# Fitting a nanobody to ribosomal protein eS10B

The site on the small ribosomal subunit protein eS10B poses a problem of mixed chemistry. Its strands carry aromatic and aliphatic side chains among polar ones, with charged residues nearby. A binder has to cover the nonpolar surface without leaving polar groups cut off from both water and a bonding partner.

Target sequence: MLMPKQERNKIHQYLFQEGVVVAKKDFNQAKHEEIDTKNLYVIKALQSLTSKGYVKTQFSWQYYYYTLTEEGVEYLREYLNLPEHIVPGTYIQERNPSQRPQRRY

Starting binder, a 118-residue nanobody: QWQLVESGGGLVQAGGSLRLSCTASGFIFRLRLFGWYRQTAGNEREWVAFIHTGGITNYADSVKGRFTISRDNAKNTVYLQMNSLKPEDTAVYYCATASVFDLSRVSWGQGTPVTVSS

Predicted complex (target, then binder):
Amino acid sequence: MLMPKQERNKIHQYLFQEGVVVAKKDFNQAKHEEIDTKNLYVIKALQSLTSKGYVKTQFSWQYYYYTLTEEGVEYLREYLNLPEHIVPGTYIQERNPSQRPQRRY
Amino acid sequence: QWQLVESGGGLVQAGGSLRLSCTASGFIFRLRLFGWYRQTAGNEREWVAFIHTGGITNYADSVKGRFTISRDNAKNTVYLQMNSLKPEDTAVYYCATASVFDLSRVSWGQGTPVTVSS
């Protein structure tokens, strides 16, 4: 499937900004709910990134869940021509003023 | 340690409303998806609604237009607003959650009973 460059860029930008993309498994859904493009374009772009090891795909609860891998963060930062200190939203956590939250055992 | 604490269940007449709450602690709340499920005696748990990390919602056909799921990341709380309740909505309602990084590991609340009288 051929996808316009502008649509691919929207998808890559959103994925880097949030670090997560959620897409309904519904090929008849015209538009993605959060990215201004076709739902099918989102699914196909994220399938491509998954095959390259830049995204991990999970399917549950009728939705595809796409999360960036560490390699994927580096790839998209270069693709989007972003400085090294820019990170996806998944790297930003609510701060405890005195410490990080403790892990569940 | 983590906790999911449900509240807001009770007895209500048909046509009435209830608001369920699910307060989560010990998780990174904004990186989790949440769902509500319900169960009647002798049956498997039935999915009711999901809310995803970005706020996208999805509903079972039986509750569309009557139930609304929402989340408040600042309060670590998920809500289920149940309007126009019917006797067939009578069930124990469970909150469930998973991290976007591992959807195979689901955590469940204790359940809160809802009874809708005719």

Every structure and effect reported here comes from computational prediction, not measurement. Numbering is sequential along each chain and follows no antibody scheme. Each mutant is built on and compared with the reference, the best design so far, which at first is the starting binder.

## 1. Position 50

According to the prediction, serine in place of Phe50 makes the binder worse at holding the target. This CDR2 phenylalanine rests against target Trp61, and the mutant has no reliable bound arrangement. A small hydroxyl side chain probably cannot replace the contact between two aromatic rings.

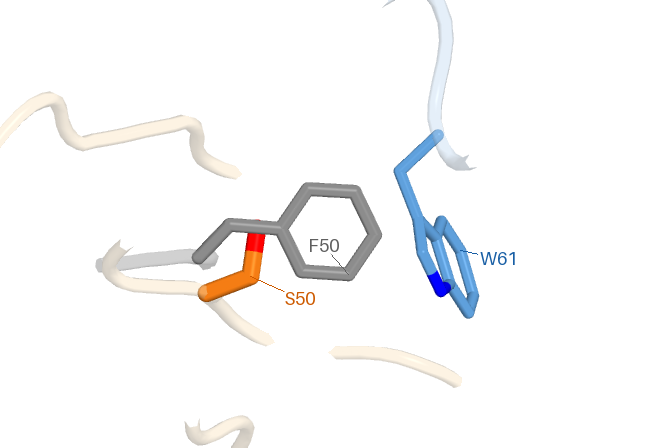
Serine in place of Phe50 near target Trp61, with the old side chain gray, the new one orange and the target blue. The close-ups each come from a single predicted structure, whose polar contacts are dashed; the text follows the consensus of the predictions, so the two can differ.

## 2. Position 33

With proline in place of Leu33, the mutant outperforms the reference in predicted binding. In CDR1, leucine touches target Trp61 and Tyr65, while proline here keeps only Tyr65. The contacts do not explain the gain, though proline's ring may restrain the backbone in a useful shape. The change is carried forward.

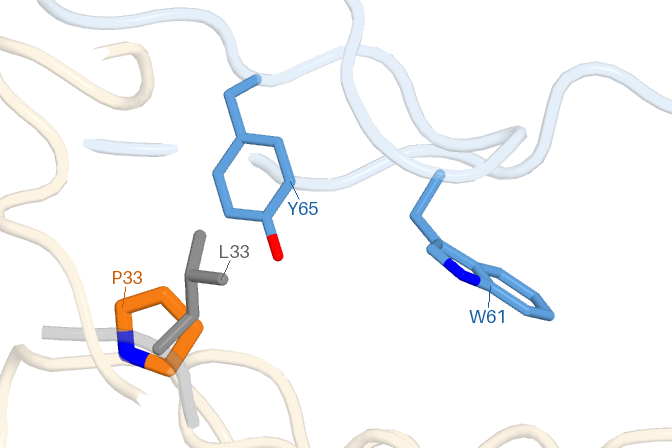
Proline in place of Leu33, with target Trp61 and Tyr65.

## 3. Position 32

Applied to this binder, phenylalanine in place of Arg32 is predicted to be strongly detrimental to binding. The CDR1 arginine has no consistent target partner in this reference, yet the mutant cannot be placed with confidence. No lost contact accounts for this; the bulky ring may disturb the loop.

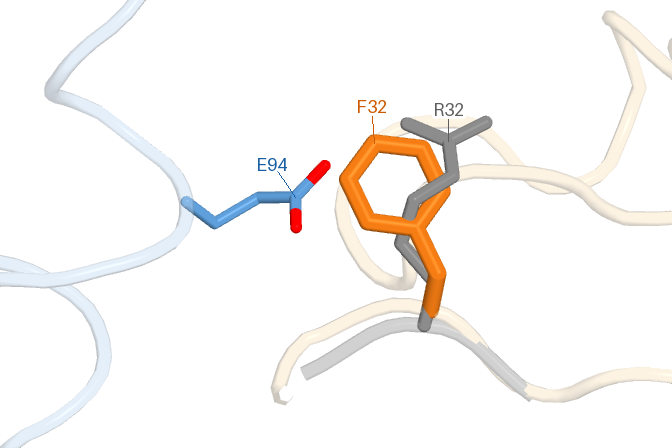
Phenylalanine in place of Arg32, laid onto the earlier pose near target Glu94.

## 4. Positions 32 and 56

With methionine in place of Arg32 and serine in place of Ile56, the modelled interaction loses strength against the reference. Position 32 makes no steady contact before or after. In CDR2, isoleucine lies against target Glu33, Glu34 and Tyr63. Serine still meets Glu33 and Tyr63 and hydrogen-bonds to the former, but loses Glu34. Reduced packing is a plausible cause, although the two changes are not separated.

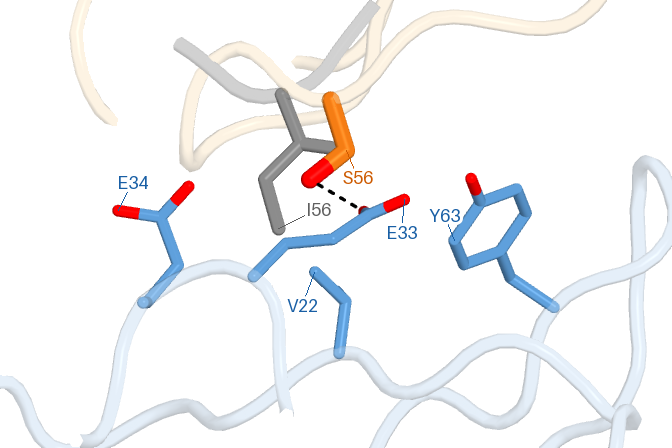
Serine in place of Ile56, with target Val22, Glu33, Glu34 and Tyr63.

## 5. Positions 100 and 101

Taken together, alanine in place of Val100 and glutamine in place of Phe101 appear to disfavor predicted binding strongly. In CDR3, valine covers target Tyr65 and Thr67, and phenylalanine covers Thr67 and Thr90. Their backbones hydrogen-bond to target Gln58 and Lys56, respectively. The mutant yields no trustworthy complex. Removing nonpolar bulk may also unsettle those bonds, but neither change can be blamed individually.

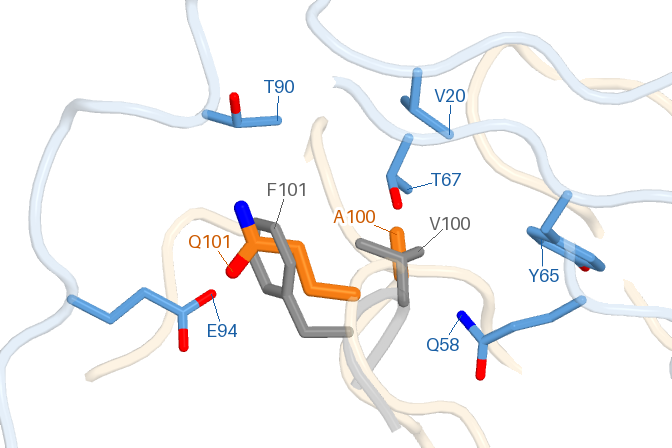
Alanine in place of Val100 and glutamine in place of Phe101, near target Gln58, Tyr65, Thr67 and Thr90.

## 6. Position 102

Alanine in place of Asp102 appears detrimental to computed binding. Both residues only graze target Gln58, so the contacts leave the loss unexplained. Aspartate may help shape CDR3 or keep this part of the loop facing water.

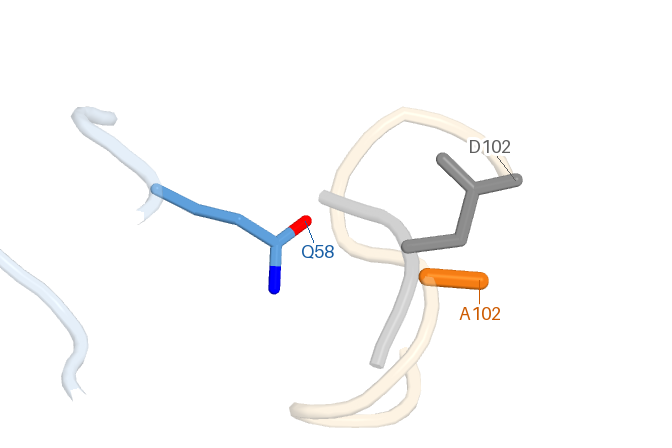
Alanine in place of Asp102 beside target Gln58.

## 7. Position 56

According to the prediction, arginine in place of Ile56 weakens the binder's hold. Arginine forms a salt bridge with target Glu33 and a hydrogen bond to Tyr63, but gives up isoleucine's packing against Glu34 and approaches the positive target Lys24. Repulsion and lost packing may outweigh the new bonds.

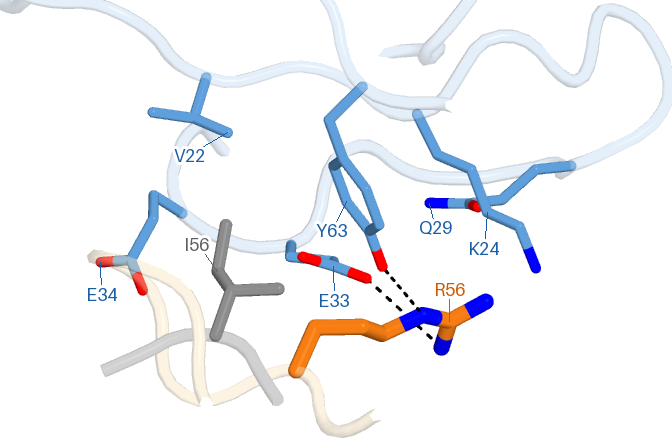
Arginine in place of Ile56, with target Lys24, Glu33, Glu34 and Tyr63.

## 8. Position 102

With tyrosine in place of Asp102, predicted binding falls far below that of the reference. Aspartate hardly meets target Gln58, yet the mutant has no dependable pose. Since both a small and a large replacement do poorly, the carboxylate may have an indirect role that the contacts do not show.

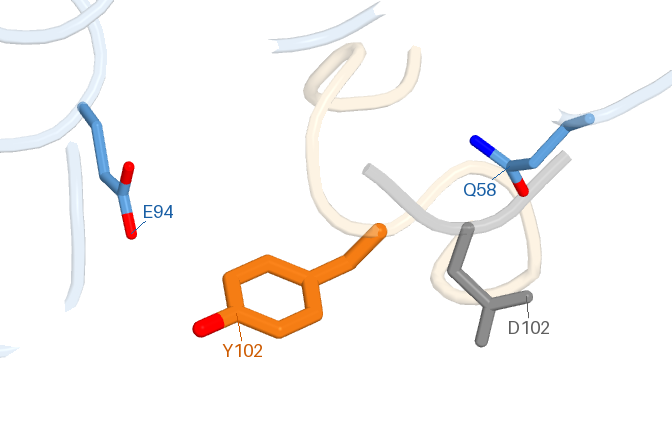
Tyrosine in place of Asp102, with target Gln58 and Glu94.

## 9. Position 52

In this binder, methionine in place of His52 is predicted to harm binding. The CDR2 histidine sits against target Val22, Tyr63 and Tyr65, hydrogen-bonding to the last. Methionine touches both tyrosines and target Trp61, but lacks that bond, and the binder shifts.

Binder Ile28 gains a backbone hydrogen bond to target Glu94, and binder Arg30 a salt bridge to target Glu34. Meanwhile binder Leu31 leaves target Thr90, and binder Ile56 leaves target Glu33 and Glu34. Histidine's directional bond probably helps align the wider interface.

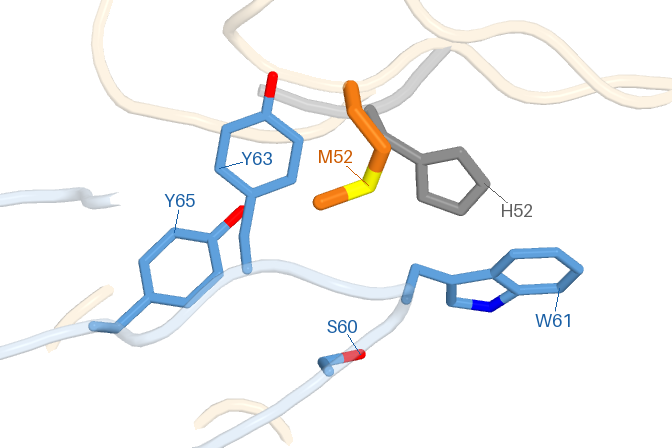
Methionine in place of His52 near target Trp61, Tyr63 and Tyr65, with the old binder laid onto the new pose.

## 10. Position 55

With arginine in place of Gly55, the modelled interaction gains strength over the reference. A marginal contact between this CDR2 position and target Glu34 becomes a hydrogen bond from the binder's backbone. Binder Leu31, His52 and Thr53 gain packing against target Gly89, Trp61 and Val20, respectively, while binder Ile28 loses target Gln93. No salt bridge appears, so the benefit may come from how the loop settles. The change is carried forward alongside Pro33.

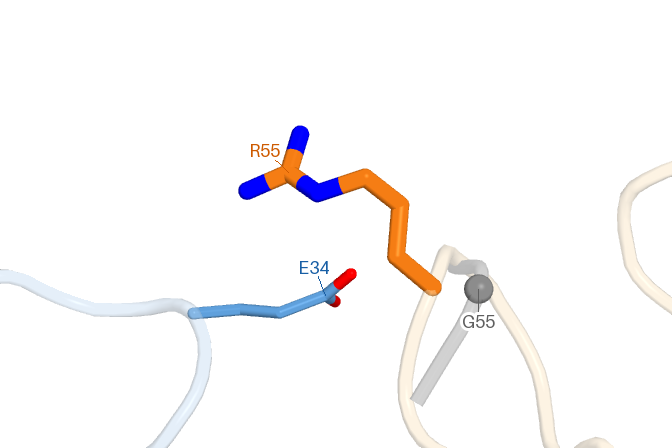
Arginine in place of Gly55 beside target Glu34.

## 11. Position 53

Taken on its own, isoleucine in place of Thr53 appears binding-neutral in the prediction. The CDR2 threonine touches target Val20, and isoleucine also reaches Val22. The added nonpolar contact suits these valines but brings no clear gain, so the reference stays.

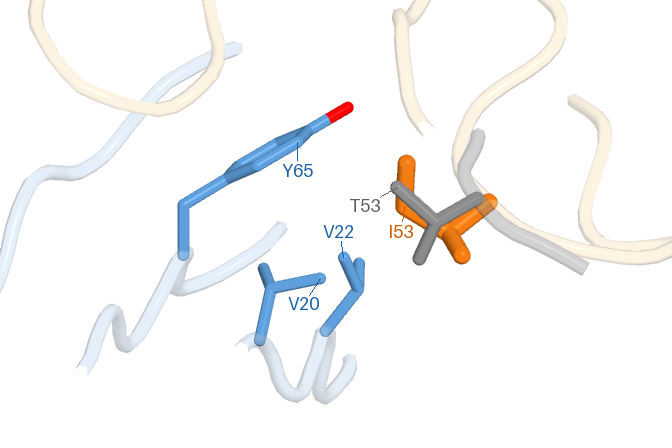
Isoleucine in place of Thr53, with target Val20, Val22 and Tyr65.

## 12. Position 103

Lysine in place of Leu103 appears highly detrimental to predicted binding. This CDR3 leucine lies across target Gln58, Ser60 and Tyr65, and its backbone hydrogen-bonds to Gln58. With lysine, the binder's placement becomes uncertain. Burying a charge where a branched hydrocarbon fits is probably costly.

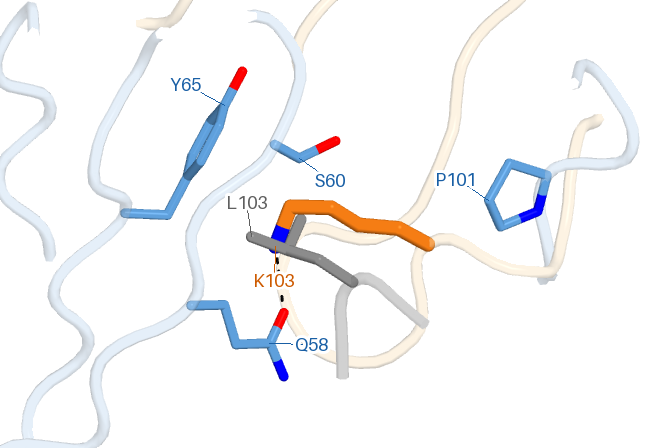
Lysine in place of Leu103, with target Gln58, Ser60 and Tyr65.

## 13. Position 53

According to the prediction, lysine in place of Thr53 makes the binder no better or worse at holding the target. Lysine keeps the contact with target Val20, hydrogen-bonds to Tyr14 and forms salt bridges with Glu18 and Glu34. Binder Asn58 and Val100 also gain hydrogen bonds, to target Trp61 and Thr67 respectively.

However, binder Arg55 loses its bond to target Glu34, and binder Val100 and Leu103 lose packing against target Thr67 and Ser60. The gains and losses may cancel, and the change is not kept.

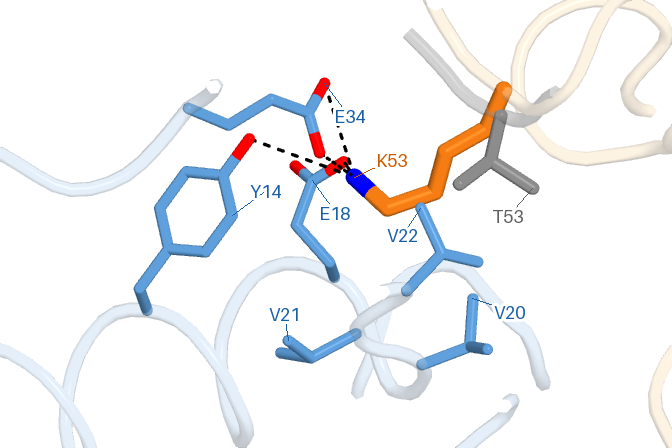
Lysine in place of Thr53, with target Tyr14, Glu18, Val20 and Glu34.

## 14. Position 55

With serine in place of Arg55, computed binding parallels the reference. A hydrogen bond from serine to target Glu34 replaces the one from arginine's backbone. This suggests that positive charge is not essential here. Arg55 remains in the reference.

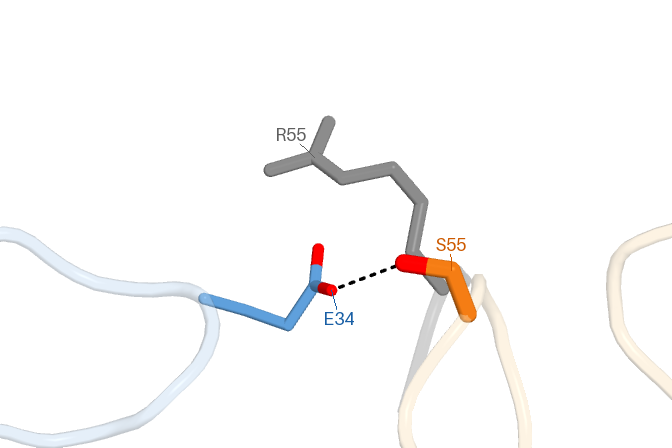
Serine in place of Arg55 beside target Glu34.

## 15. Position 56

Applied to this binder, tyrosine in place of Ile56 is predicted to be detrimental to binding. Isoleucine now contacts target Val22, Glu33, Glu34 and Tyr63. Tyrosine trades Glu34 for target His32 and hydrogen-bonds to target Gln29 and the Glu33 backbone. Binder Ile28 regains target Gln93, while binder Thr53 loses target Val20. As with arginine, extra polar bonds seem not to compensate for isoleucine's fit.

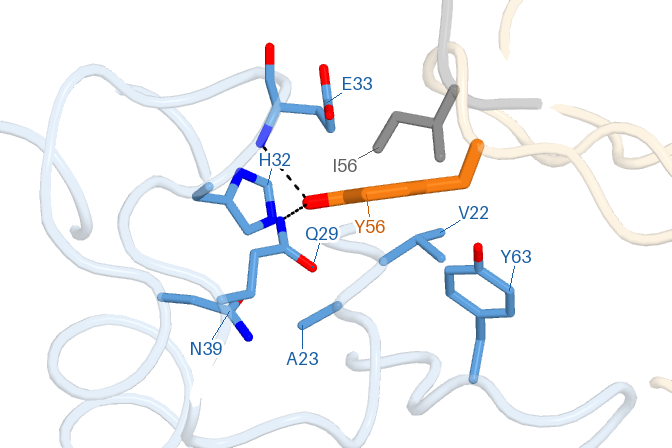
Tyrosine in place of Ile56, with target Val22, Gln29, His32, Glu33 and Tyr63.

## 16. Position 32

With threonine in place of Arg32, the modelled interaction keeps the strength of the reference. In this reference, arginine forms a salt bridge with target Glu94. Threonine merely brushes target Gln93, while binder Asn58 gains a hydrogen bond to target Gln62. The salt bridge therefore looks dispensable, though the change is not adopted.

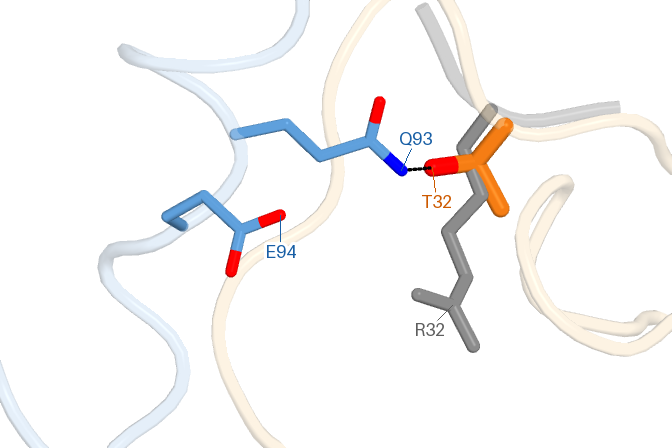
Threonine in place of Arg32, with target Gln93 and Glu94.

## 17. Position 27

By itself, histidine in place of Phe27 appears neutral for predicted binding. The CDR1 phenylalanine has no persistent target contact here, and histidine only skims target Gln93. Exchanging rings at the edge of the site plausibly matters little. The reference is unchanged.

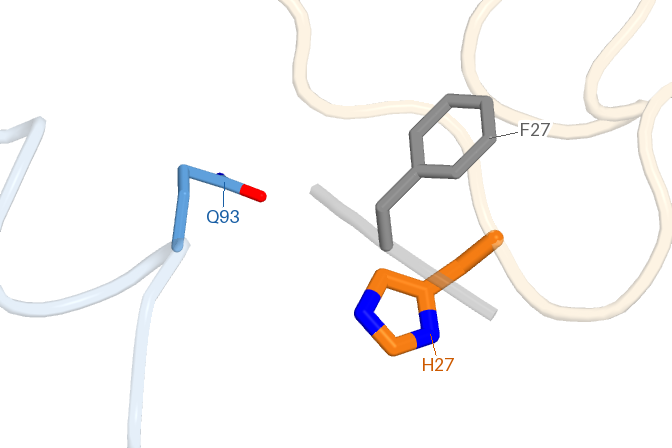
Histidine in place of Phe27 near target Gln93, with the old binder laid onto the new pose.

## 18. Positions 100 and 102

Glutamate in place of Val100 with leucine in place of Asp102 appears severely detrimental to computed binding. Valine nestles against target Val20, Tyr65 and Thr67, with a backbone bond to Gln58, which aspartate scarcely reaches. No credible pose emerges for the mutant. A carboxylate probably suits valine's largely nonpolar surroundings poorly, but other replacements of Asp102 are harmful alone, so either change could be responsible.

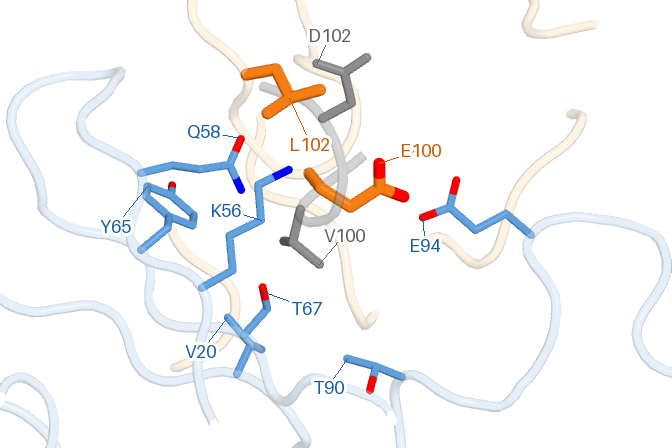
Glutamate in place of Val100 and leucine in place of Asp102, laid onto the earlier pose near target Val20, Gln58, Tyr65 and Thr67.

## 19. Positions 29 and 53

According to the prediction, asparagine in place of Phe29 with isoleucine in place of Thr53 makes the binder better at holding the target. In CDR1, phenylalanine has no steady partner and asparagine lightly touches target Ile92. Isoleucine again adds target Val22 to Val20, and binder Arg30 gains a salt bridge with target Glu34.

Isoleucine alone is neutral on this same reference, which implicates Asn29, perhaps through repositioning CDR1. Whether it also needs Ile53 is untested. Both changes are kept.

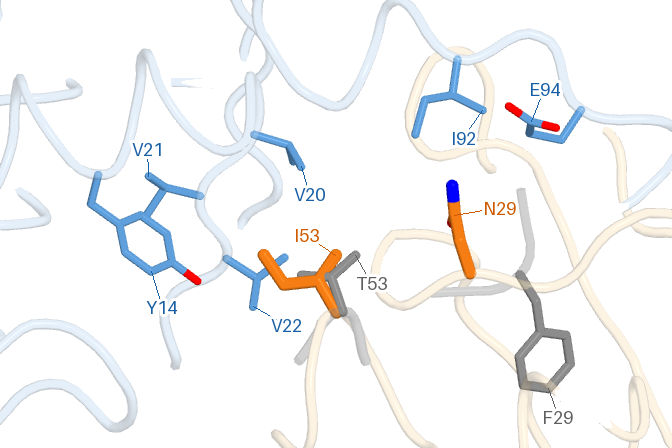
Asparagine in place of Phe29 and isoleucine in place of Thr53, with target Val20, Val22 and Ile92.

## The resulting design

Mutant 19 is the best overall. It carries Asn29, Pro33, Ile53 and Arg55, has a confidently modelled interface, and is predicted to bind far better than the starting nanobody.

Final sequence: QWQLVESGGGLVQAGGSLRLSCTASGFINRLRPFGWYRQTAGNEREWVAFIHIGRITNYADSVKGRFTISRDNAKNTVYLQMNSLKPEDTAVYYCATASVFDLSRVSWGQGTPVTVSS

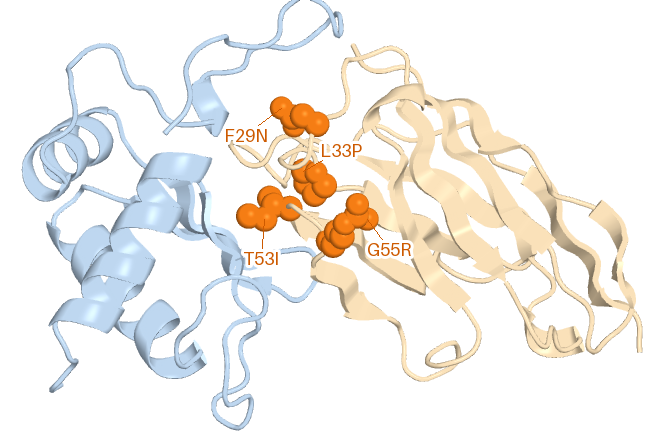
The final complex, with the target pale blue, the binder pale orange and the side chains that differ from the start as orange spheres.

## What this target wants from a binder

The predictions favor nonpolar cover over the target's strands, aligned by hydrogen bonds. In the binder's CDR2, that means an aromatic ring at 50 against target Trp61, histidine at 52 bonding to target Tyr65, and a branched hydrocarbon at 56 beside target Tyr63. In CDR3, hydrophobic Val100, Phe101 and Leu103 together cover target Tyr65, Thr67 and Thr90, with backbone bonds to Gln58. Binder Asp102 is preferred despite its minimal contact.

Around this core, the predictions favor binder residues that may act through loop shape: proline at 33, arginine or serine at 55 bonding to target Glu34, and asparagine at 29 together with isoleucine at 53. In the final model, binder Arg30 pairs with target Glu18 and Glu34, and binder Leu31 covers target Gly89 and Thr90. The binder tolerates histidine at 27, threonine at 32 and lysine at 53.

The predictions argue against charge at binder position 103 and possibly 100, stripping nonpolar bulk from 100 and 101 together, and phenylalanine at 32. They also disfavor serine at 50, methionine at 52, and trading isoleucine's fit at 56 for extra polar bonds.